# Fitting an antibody to a Nocardia SmtB homolog

A methionine sits on a strand of this Nocardia homolog of the transcriptional repressor SmtB, offering its flexible, greasy side chain to an antibody Fv. Everything said here about binding, structures and outcomes alike, comes from computed predictions rather than measurements.

Target: MGEPQSTKGSPVQRGQLALRGVDIRAWARRFDLLSDPGRLEILLCLHRCPGITVGELAAATGRTENSISQALRVLRHENFITSTRMGRAVANHLDDPIIHEVLHNIGATHD

Starting antibody: VH: EVQLVESGGGLVKPGGSLKLSCAASGFTDSNGWVSWVRQSPEKRLEWVATIRSGSDSTYYPDSVKGRFTISRDNAKNTLYLQMSSLRSDDTAIYYCTRDKYHPTAMKYWGQGTILTVSS VL: DIVVTQSPKFMSTSAGDRVSITCKARQDIENTLNWYQQKPGQSPKLLIYRASKRNTGVPDRFTGSGSGTDFTLTISSVQSEDVADYFCQQRDAAPFTFGAGTKLELK

Predicted structure:
């Protein structure tokens, strides 16, 4: 007969279990992309105002349209956002549910 | 419980007008992208209008531009589609659609209201 | 307008079979392709968004794949409740066009 067993492992085993539950490389990539203040400002604006245009983002952030366009290109390439053409306007939307929840955790709210 | 309910469909003669309504409930965010999509008797789906959250911006395909007007009443949480100069090829089931987080996908659909345009 | 061409128009199959429905966009739309299911007498229901993401509550047997111009909806083991019309839709640019549909029936 075995002795009663603890449901807790050693500190090493518990650490190993923690690592198995998280995609470390994917999260490191997400945090790297979020570390840029310009990209973070854009994401917060997209969270609050889905469909916001480049010109509107520039006005809201005080950044140039060229800087906004370049930041959007990075975010789109990494699948954080999706862009939809609506006539002459380009509407930008958050497209990553994980990033959406991260923004909530730092205090972002919907309208 | 999220719910969209269309109403206001009926029989109209060519050249006539009709206003459809879509009542929304159960949404925690009254802002968002809301659209009308129609389905012909042949089952063809066609997007016909979108209104952008928090603005007067509206969007239409050429097939209905100038004849259809989308609007909303935020106090009543209701979406409208005003249709004029109706033609027989406007005969369809009209659905309202909405998405909570992804305005590029139509996650929520109403049950539809039927418009018949005939002599 | 970005035309999307869906095939086949009709499909008759047996329960448990694997089936595929294709949607071809006239131009590169990246991953902005959605799939909808419409059962008889019901409204369309979102199955797949952004080419490959299953909507909440959609069974694992439904898989979306592809990017650019060529997209596929696969049902790995057809069930009787999968009898429906299936539609693709592009969301790259307005007007947001739908495919003509595929009717799936069981033998």
């Amino acid at each position: 007969m075995g002795e009663p067993q603890s449901t807790k492992g050693s500190p090493v085993q518990r650490g190993q279990l923690a690592l198995r539950g998280v995609d470390i490389r994917a999260w490191a990539r997400r945090f790297d992309l979020l570390s840029d203040p310009g990209r973070l400002e854009i994401l917060l604006c997209l969270h609050r105002c889905p469909g916001i245009t480049v010109g509107e983002l520039a006005a809201a952030t005080g950044r140039t349209e060229n800087s906004i366009s370049q930041a959007l290109r990075v975010l789109r390439h990494e699948n954080f956002i999706t862009s939809t053409r609506m006539g002459r306007a380009v509407a930008n939307h958050l497209d990553d549910p994980i990033i959406h929840e991260v923004l909530h955790n730092i205090g972002a709210t919907h309208d | 419980e999220v719910q969209l309910v269309e109403s206001g469909g009926g029989l109209v003669k060519p050249g006539g007008s009709l206003k459809l309504s879509c009542a929304a409930s159960g949404f925690t965010d009254s802002n968002g992208w809301v659209s009308w999509v129609r389905q012909s008797p042949e089952k063809r789906l066609e997007w016909v209008a979108t209104i952008r959250s928090g603005s007067d911006s509206t969007y239409y395909p050429d097939s209905v531009k100038g004849r259809f007007t989308i609007s909303r009443d935020n106090a009543k949480n209701t979406l409208y589609l005003q249709m004029s100069s109706l033609r027989s090829d406007d005969t369809a089931i009209y659905y309202c659609t909405r998405d909570k987080y992804h305005p590029t996908a139509m996650k929520y659909w109403g049950q539809g209201t039927i418009l018949t345009v005939s002599s | 307008d970005i035309v999307v061409t869906q095939s086949p128009k009709f499909m008759s199959t047996s329960a448990g079979d694997r089936v595929s429905i294709t949607c071809k966009a006239r131009q590169d739309i990246e991953n902005t392709l959605n799939w909808y299911q419409q059962k008889p007498g019901q409204s369309p229901k979102l199955l797949i968004y952004r080419a490959s993401k299953r909507n909440t509550g959609v069974p694992d047997r439904f898989t979306g794949s592809g990017s650019g111009t060529d997209f596929t909806l696969t049902i790995s083991s057809v069930q009787s409740e999968d009898v429906a019309d299936y539609f693709c839709q592009q969301r790259d640019a307005a007007p947001f066009t739908f495919g003509a549909g595929t009717k799936l029936e069981l033998k």

Numbering runs sequentially along each chain. Antibody residues carry VH or VL, and unlabelled residues belong to the target.

That methionine, M86, starts out surrounded by VH W33, VH Y59, VL A94 and VL F96. A script picks each round's edits and applies them to the current lead, the best design so far.

## Round 1: VH G54D, VH H102I, VH T104P, VL D92I

VH G54 has no steady contact, VH H102 touches D95, and VH T104 touches H93. VL D92 pairs with R85 through both backbone and salt bridge. The variant is predicted to be the stronger binder and becomes the current lead.

VH I102 reaches L94, D95 and H100, VH P104 stays on H93, and VH D54 grazes P50. VL I92 keeps only the backbone bond, while VH Y101 gains a hydrogen bond to H47's backbone. Broader packing may outweigh the lost salt bridge.

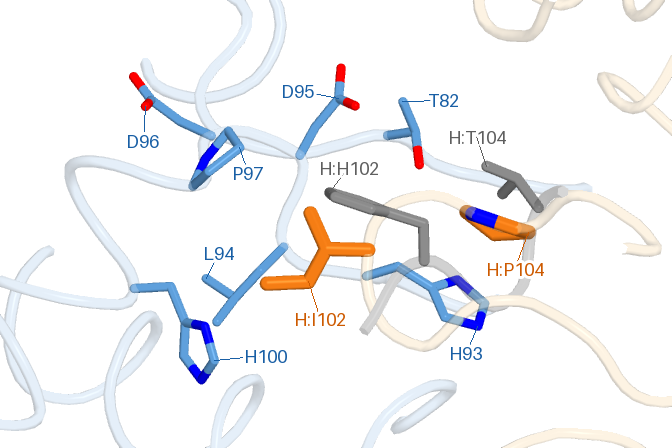
VH H102I and VH T104P near H93, L94 and D95, with old side chains gray, new ones orange and target residues blue. The close-ups each come from a single predicted structure, whose polar contacts are dashed; the text follows the consensus of the predictions, so the two can differ.

## Round 2: VH D54R, VH Y59R, VH Y101F, VL R91K

VH D54 grazes P50, VH Y59 touches M86, and VL R91's backbone bonds to T84. VH Y101 bonds to H47 and lies against P50, H100 and H110. The edits are predicted to weaken binding sharply.

No reliable pose emerges, so the cause is unclear, though arginine seems a poor partner for greasy M86.

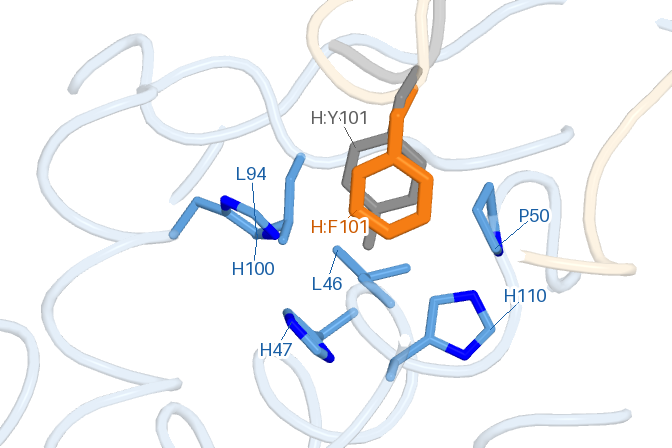
VH Y101F near H47, P50 and H100.

## Round 3: VH Y101L, VH I102V, VL F96Y

VH Y101 and VH I102 cover the patch around H100, while VL F96 rests on T84 and M86. The computed binding call is a large loss.

Again the antibody cannot be placed with confidence. Shrinking neighboring CDR-H3 side chains may leave that patch underfilled.

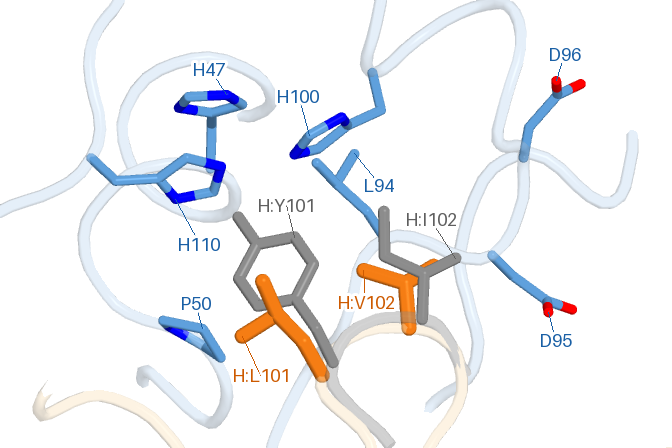
VH I102V and VH Y101L near P50, L94 and H100.

## Round 4: VH R52E, VL E30K, VL I92L

VH R52 forms a salt bridge with E56, VL E30 has no steady partner, and VL I92 pairs with R85's backbone. This variant is modelled as a much weaker binder.

VH E52 merely brushes G51, while the VL contacts are unchanged. Replacing attraction to E56 with a like charge is the likeliest cause.

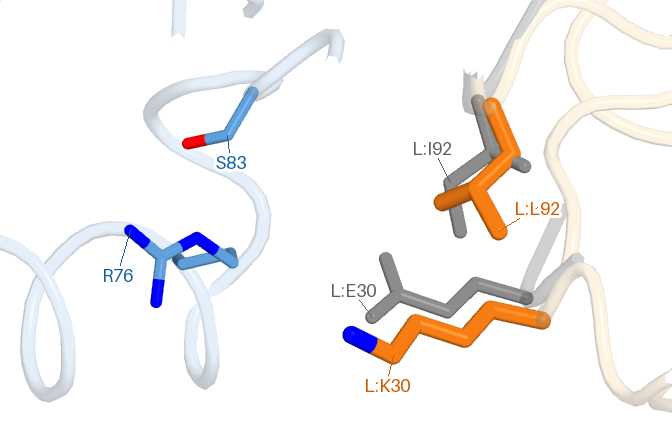
VL I92L and VL E30K with R76 and S83.

## Round 5: VH I102M, VH P103G, VL I92V

VH I102 touches L94, D95 and H100, VH P103 touches D95, and VL I92 pairs with R85. The edits are predicted to strengthen binding, and all carry forward into the current lead.

VH M102 extends to D96 and P97, and VH G103 forms a backbone bond with L94, plausibly because glycine has the flexibility and amide hydrogen that proline lacks. VL V92 keeps its pairing, and VH S30 now engages R48 and D111.

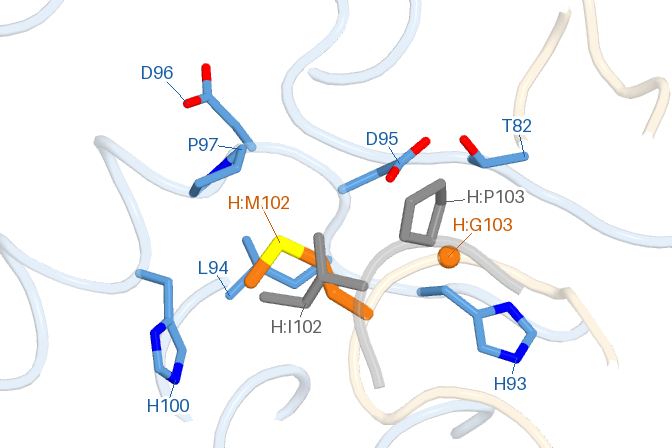
VH I102M and VH P103G near L94, D96 and P97.

## Round 6: VH S30H, VH Y101A, VL R50L

VH S30 bonds to R48's backbone, and VH Y101 to H47's. VL R50 bonds to T82 and forms a salt bridge with D95. The predicted result is a large loss.

VH H30 disengages, VH A101 only skims P50, and VL L50 packs without polar bonds. VH G103 also releases L94, suggesting the disruption spreads along CDR-H3.

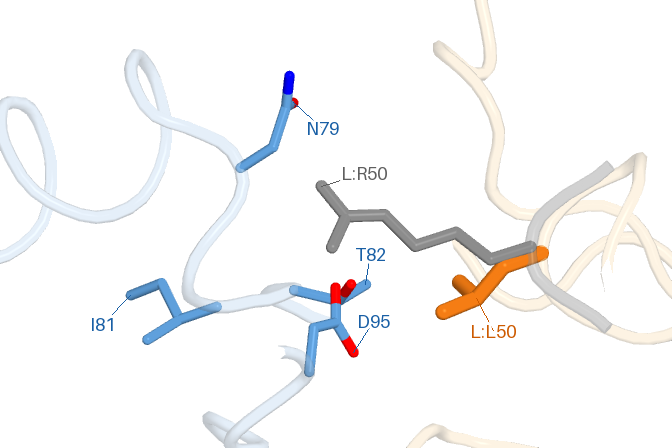
VL R50L near T82 and D95.

## Round 7: VH S30P, VH N31P, VL T32N

VH S30 contacts R48 and D111, VH N31 touches P50, and VL T32 grazes T82. The variant is predicted to bind about equally well, so the current lead stays.

VH P30 settles against P50 and H110, VH P31 disengages, and VL N32 grazes S83. VH W33 gains a bond to G51's backbone. This edge of the interface apparently accepts alternative contacts.

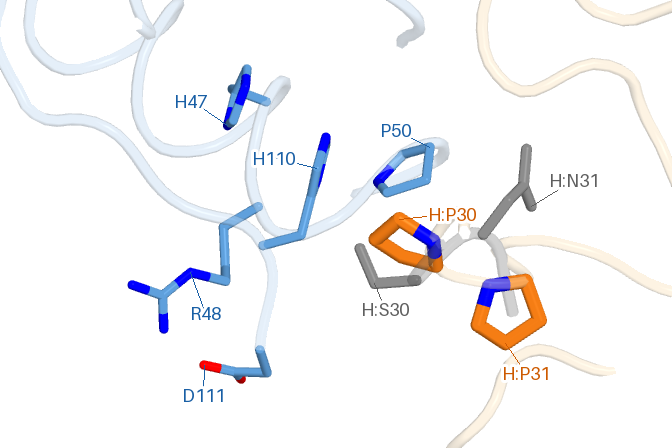
VH S30P and VH N31P near R48, P50 and H110.

## Round 8: VH M102I, VL N31T, VL R91D

VH M102 spans L94 to P97 and H100, VL N31 brushes N79, and VL R91 bonds to T84. The edits are expected to weaken binding.

VL D91 keeps the backbone bond and VL T31 disengages. VH I102 loses L94 and P97, so shorter reach may contribute.

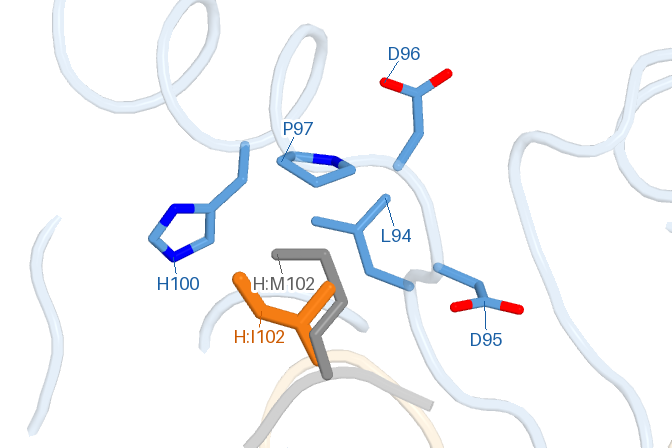
VH M102I near L94, P97 and H100.

## Round 9: VH S30F, VH N31D, VL R91D

VH S30 meets R48 and D111, VH N31 meets P50, and VL R91 meets T84. The computed call is a loss.

VH F30 finds no partner, VH D31 adds a bond to H110, and VL D91 still holds T84. The recurring charge reversal in VL is a suspect, though the contacts don't show why.

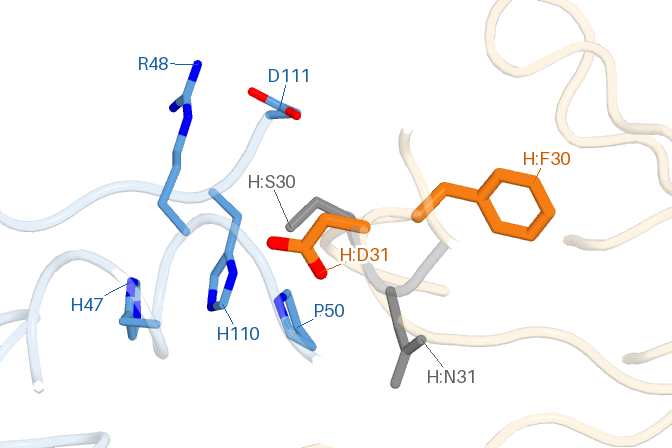
VH N31D and VH S30F near R48, P50 and H110.

## Round 10: VH Y59W, VL T32S, VL R91E

VH Y59 lies on M86, VL T32 grazes T82, and VL R91 bonds to T84. The variant is predicted to be the weaker binder.

VH W59 and VL E91 preserve those contacts, while VL S32 loses touch. The bonds to H47 and R48 disappear, hinting at a shifted fit.

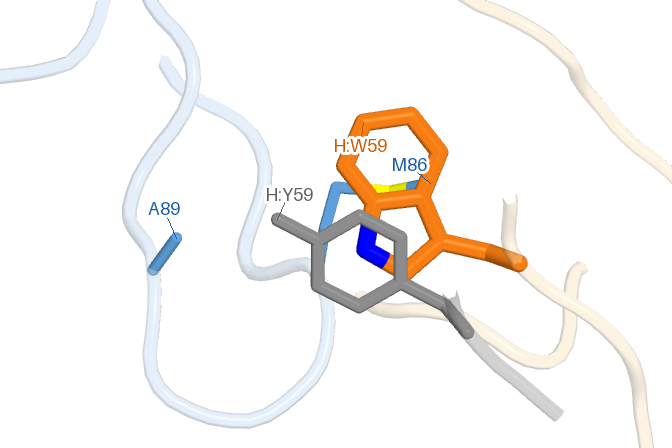
VH Y59W near M86 and A89.

## Round 11: VH G32A, VH W33A, VH Y101E

VH G32 has no steady contact. VH W33 bonds to P50's backbone and covers G51, M86 and A91, while VH Y101 nestles among H47, P50, H100 and H110. The edits are predicted to weaken binding greatly.

Neither alanine engages, and VH E101 retains only P50. Removing both rings probably hollows out the interface.

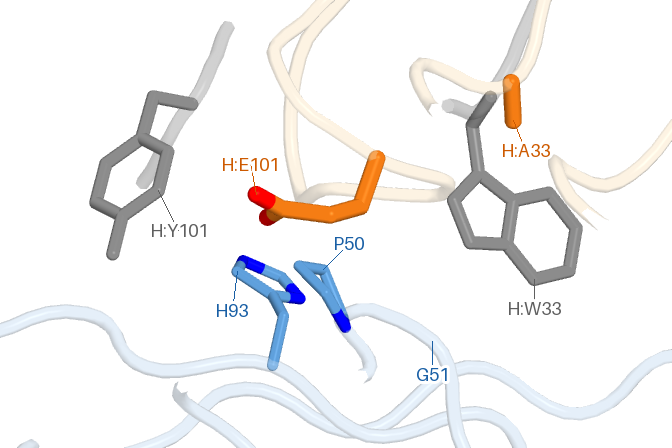
VH Y101E and VH W33A near P50, G51 and H93, with the old binder laid onto the new pose.

## Round 12: VH D99K, VH Y101F, VH P104L, VL V92I

VH D99 grazes H93, VH Y101 bonds to H47, VH P104 touches T82 and H93, and VL V92 pairs with R85. The modelled outcome is a loss.

VH K99 packs against H93, and VH L104 and VL I92 reach T84, which VL F96 releases. VH F101 keeps its packing but lacks the hydroxyl for H47. Added bulk apparently fails to compensate.

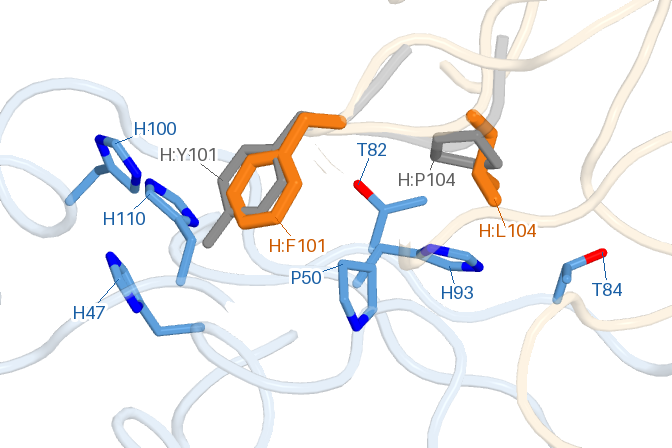
VH Y101F and VH P104L near H47, T84 and H93.

## Round 13: VH D99E, VH Y101L, VL R91G, VL A93I

VH D99 grazes H93, VH Y101 fills its histidine-lined niche, VL R91 bonds to T84, and VL A93 touches R85. This variant is predicted to bind far more weakly.

VH L101 retains only H100, and VH G103 releases L94. The other edited positions keep their contacts, which points toward the missing ring.

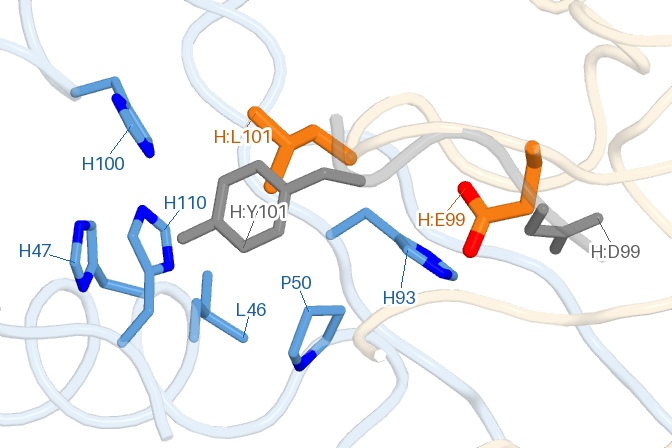
VH Y101L and VH D99E near H47, H93 and H100.

## Round 14: VL R50K, VL A93R, VL F96S

VL R50 holds T82 and D95, VL A93 touches R85, and VL F96 covers T84 and M86. The edits are expected to weaken binding sharply.

VL K50 keeps the salt bridge but trades T82 for N79 and I81. VL S96 loses contact, and VL R93 sits against the like-charged R85. Uncovering M86 and charge repulsion could both hurt.

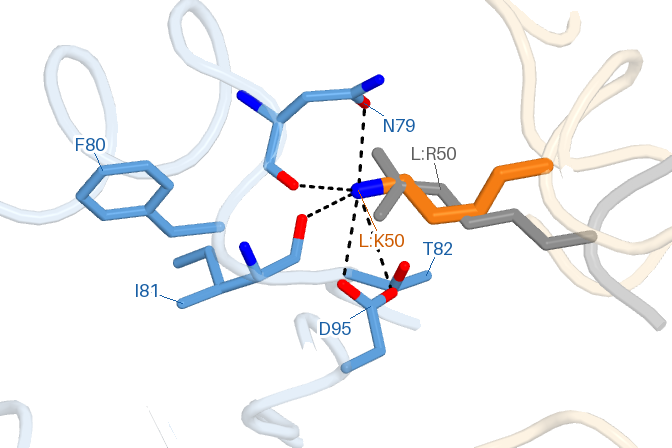
VL R50K near N79, I81 and D95.

## Round 15: VH N31P, VH W33G, VH M102I, VL V92I

VH N31 touches P50, VH W33 spans P50 to M86, VH M102 covers L94 to P97, and VL V92 pairs with R85. The computed call is a large loss.

VH G33 touches nothing steadily, and VH P31 skims P50. Both isoleucines preserve the old contacts, making the missing tryptophan the likelier cause.

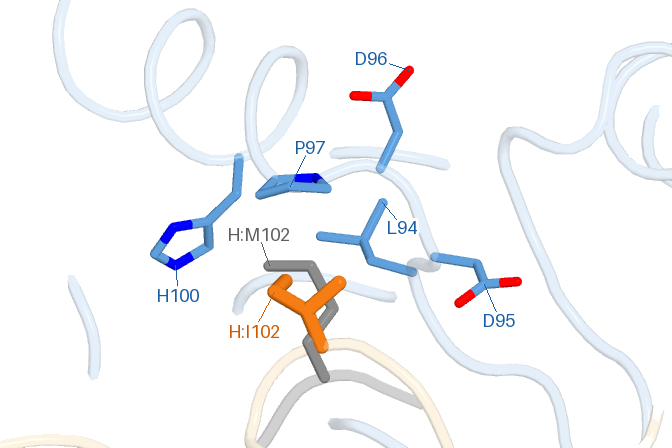
VH M102I near L94, P97 and H100.

## Round 16: VH W33G, VL R91D, VL V92I

VH W33 contacts P50, G51, M86 and A91, while the backbones of VL R91 and VL V92 hold T84 and R85. The variant is modelled as much weaker.

The VL bonds survive, but VH G33 disengages and the bonds to H47 and R48 vanish. The tryptophan may brace neighboring loops too.

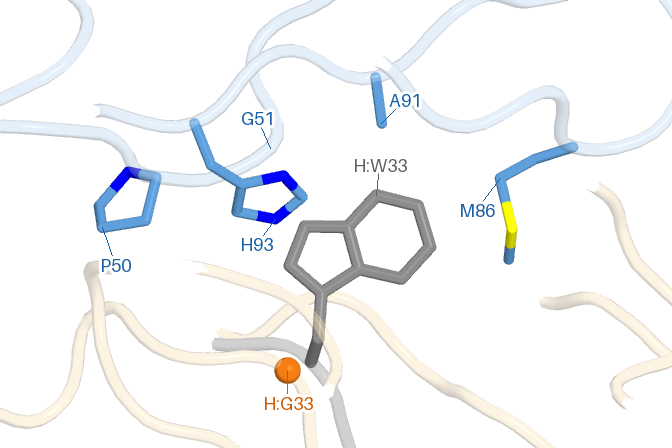
VH W33G near P50, G51 and M86.

## Round 17: VH T28L, VH D99Y, VL Y49H, VL F96Y

VH T28, VH D99 and VL Y49 graze D111, H93 and D95 respectively, and VL F96 covers T84 and M86. The edits are predicted to weaken binding greatly.

VH L28 disengages and VL H49 still grazes D95. VH Y99 and VL Y96 gain hydrogen bonds to H93 and T84, while VH packing on P50 and D95 thins. The contacts don't explain so large a drop.

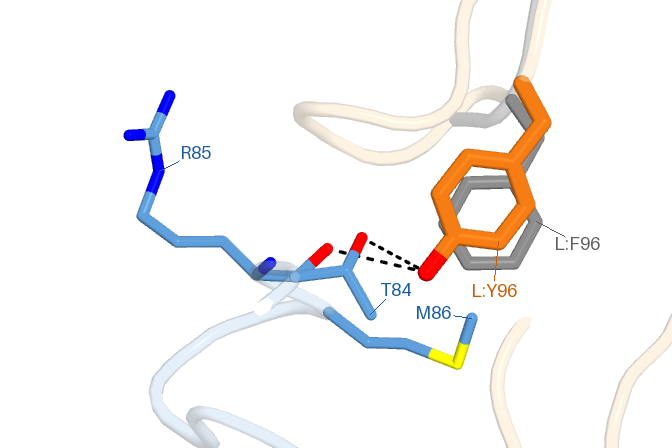
VL F96Y near T84, R85 and M86.

## Round 18: VH S30G, VH R52F, VH G103D

VH S30 bonds to R48, VH R52 pairs with E56, and VH G103 bonds to L94. The predicted result is a large loss.

No dependable pose forms. Phenylalanine cannot replace the salt bridge, and the new aspartate may be repelled by D95.

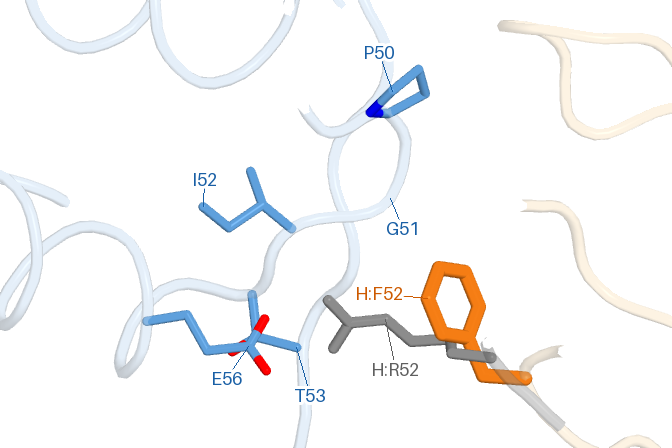
VH R52F near G51 and E56.

## What this target wants

The best design comes from round 5 and carries VH G54D, VH H102M, VH P103G, VH T104P and VL D92V. It is predicted to bind far better than the start, with moderate confidence in its interface.

Final antibody: VH: EVQLVESGGGLVKPGGSLKLSCAASGFTDSNGWVSWVRQSPEKRLEWVATIRSDSDSTYYPDSVKGRFTISRDNAKNTLYLQMSSLRSDDTAIYYCTRDKYMGPAMKYWGQGTILTVSS VL: DIVVTQSPKFMSTSAGDRVSITCKARQDIENTLNWYQQKPGQSPKLLIYRASKRNTGVPDRFTGSGSGTDFTLTISSVQSEDVADYFCQQRVAAPFTFGAGTKLELK

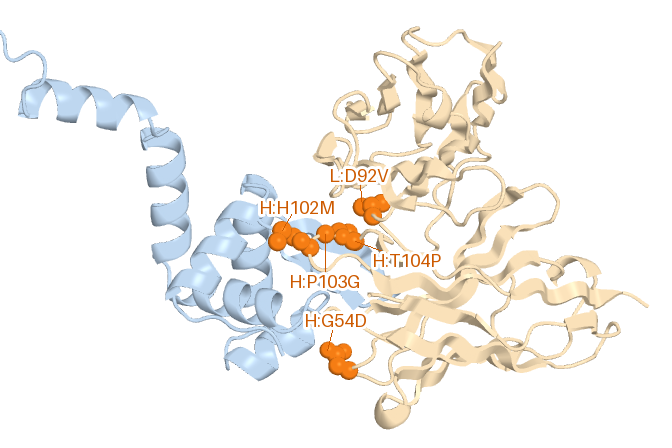
The final complex, with the target pale blue, the binder pale orange and changed side chains as orange spheres.

Edits always came in groups, so individual preferences are inferences. The predictions favor aromatic rings at the core: VH W33 between P50 and M86, VH Y59 and VL F96 on M86, and VH Y101 among the histidines, bonded to H47. They also favor long, hydrophobic VH M102 beside flexible VH G103 along L94 to P97, with VH R52 and VL R50 answering acidic E56 and D95.

VL CDR-L3 holds T84 and R85 largely through its backbone, and a salt bridge to R85 looks dispensable. VH S30 and VH N31 allow some variation. The predictions argue against shrinking the core rings, placing acids at VH R52 or VL R91, and assuming that an extra hydrogen bond means a better design.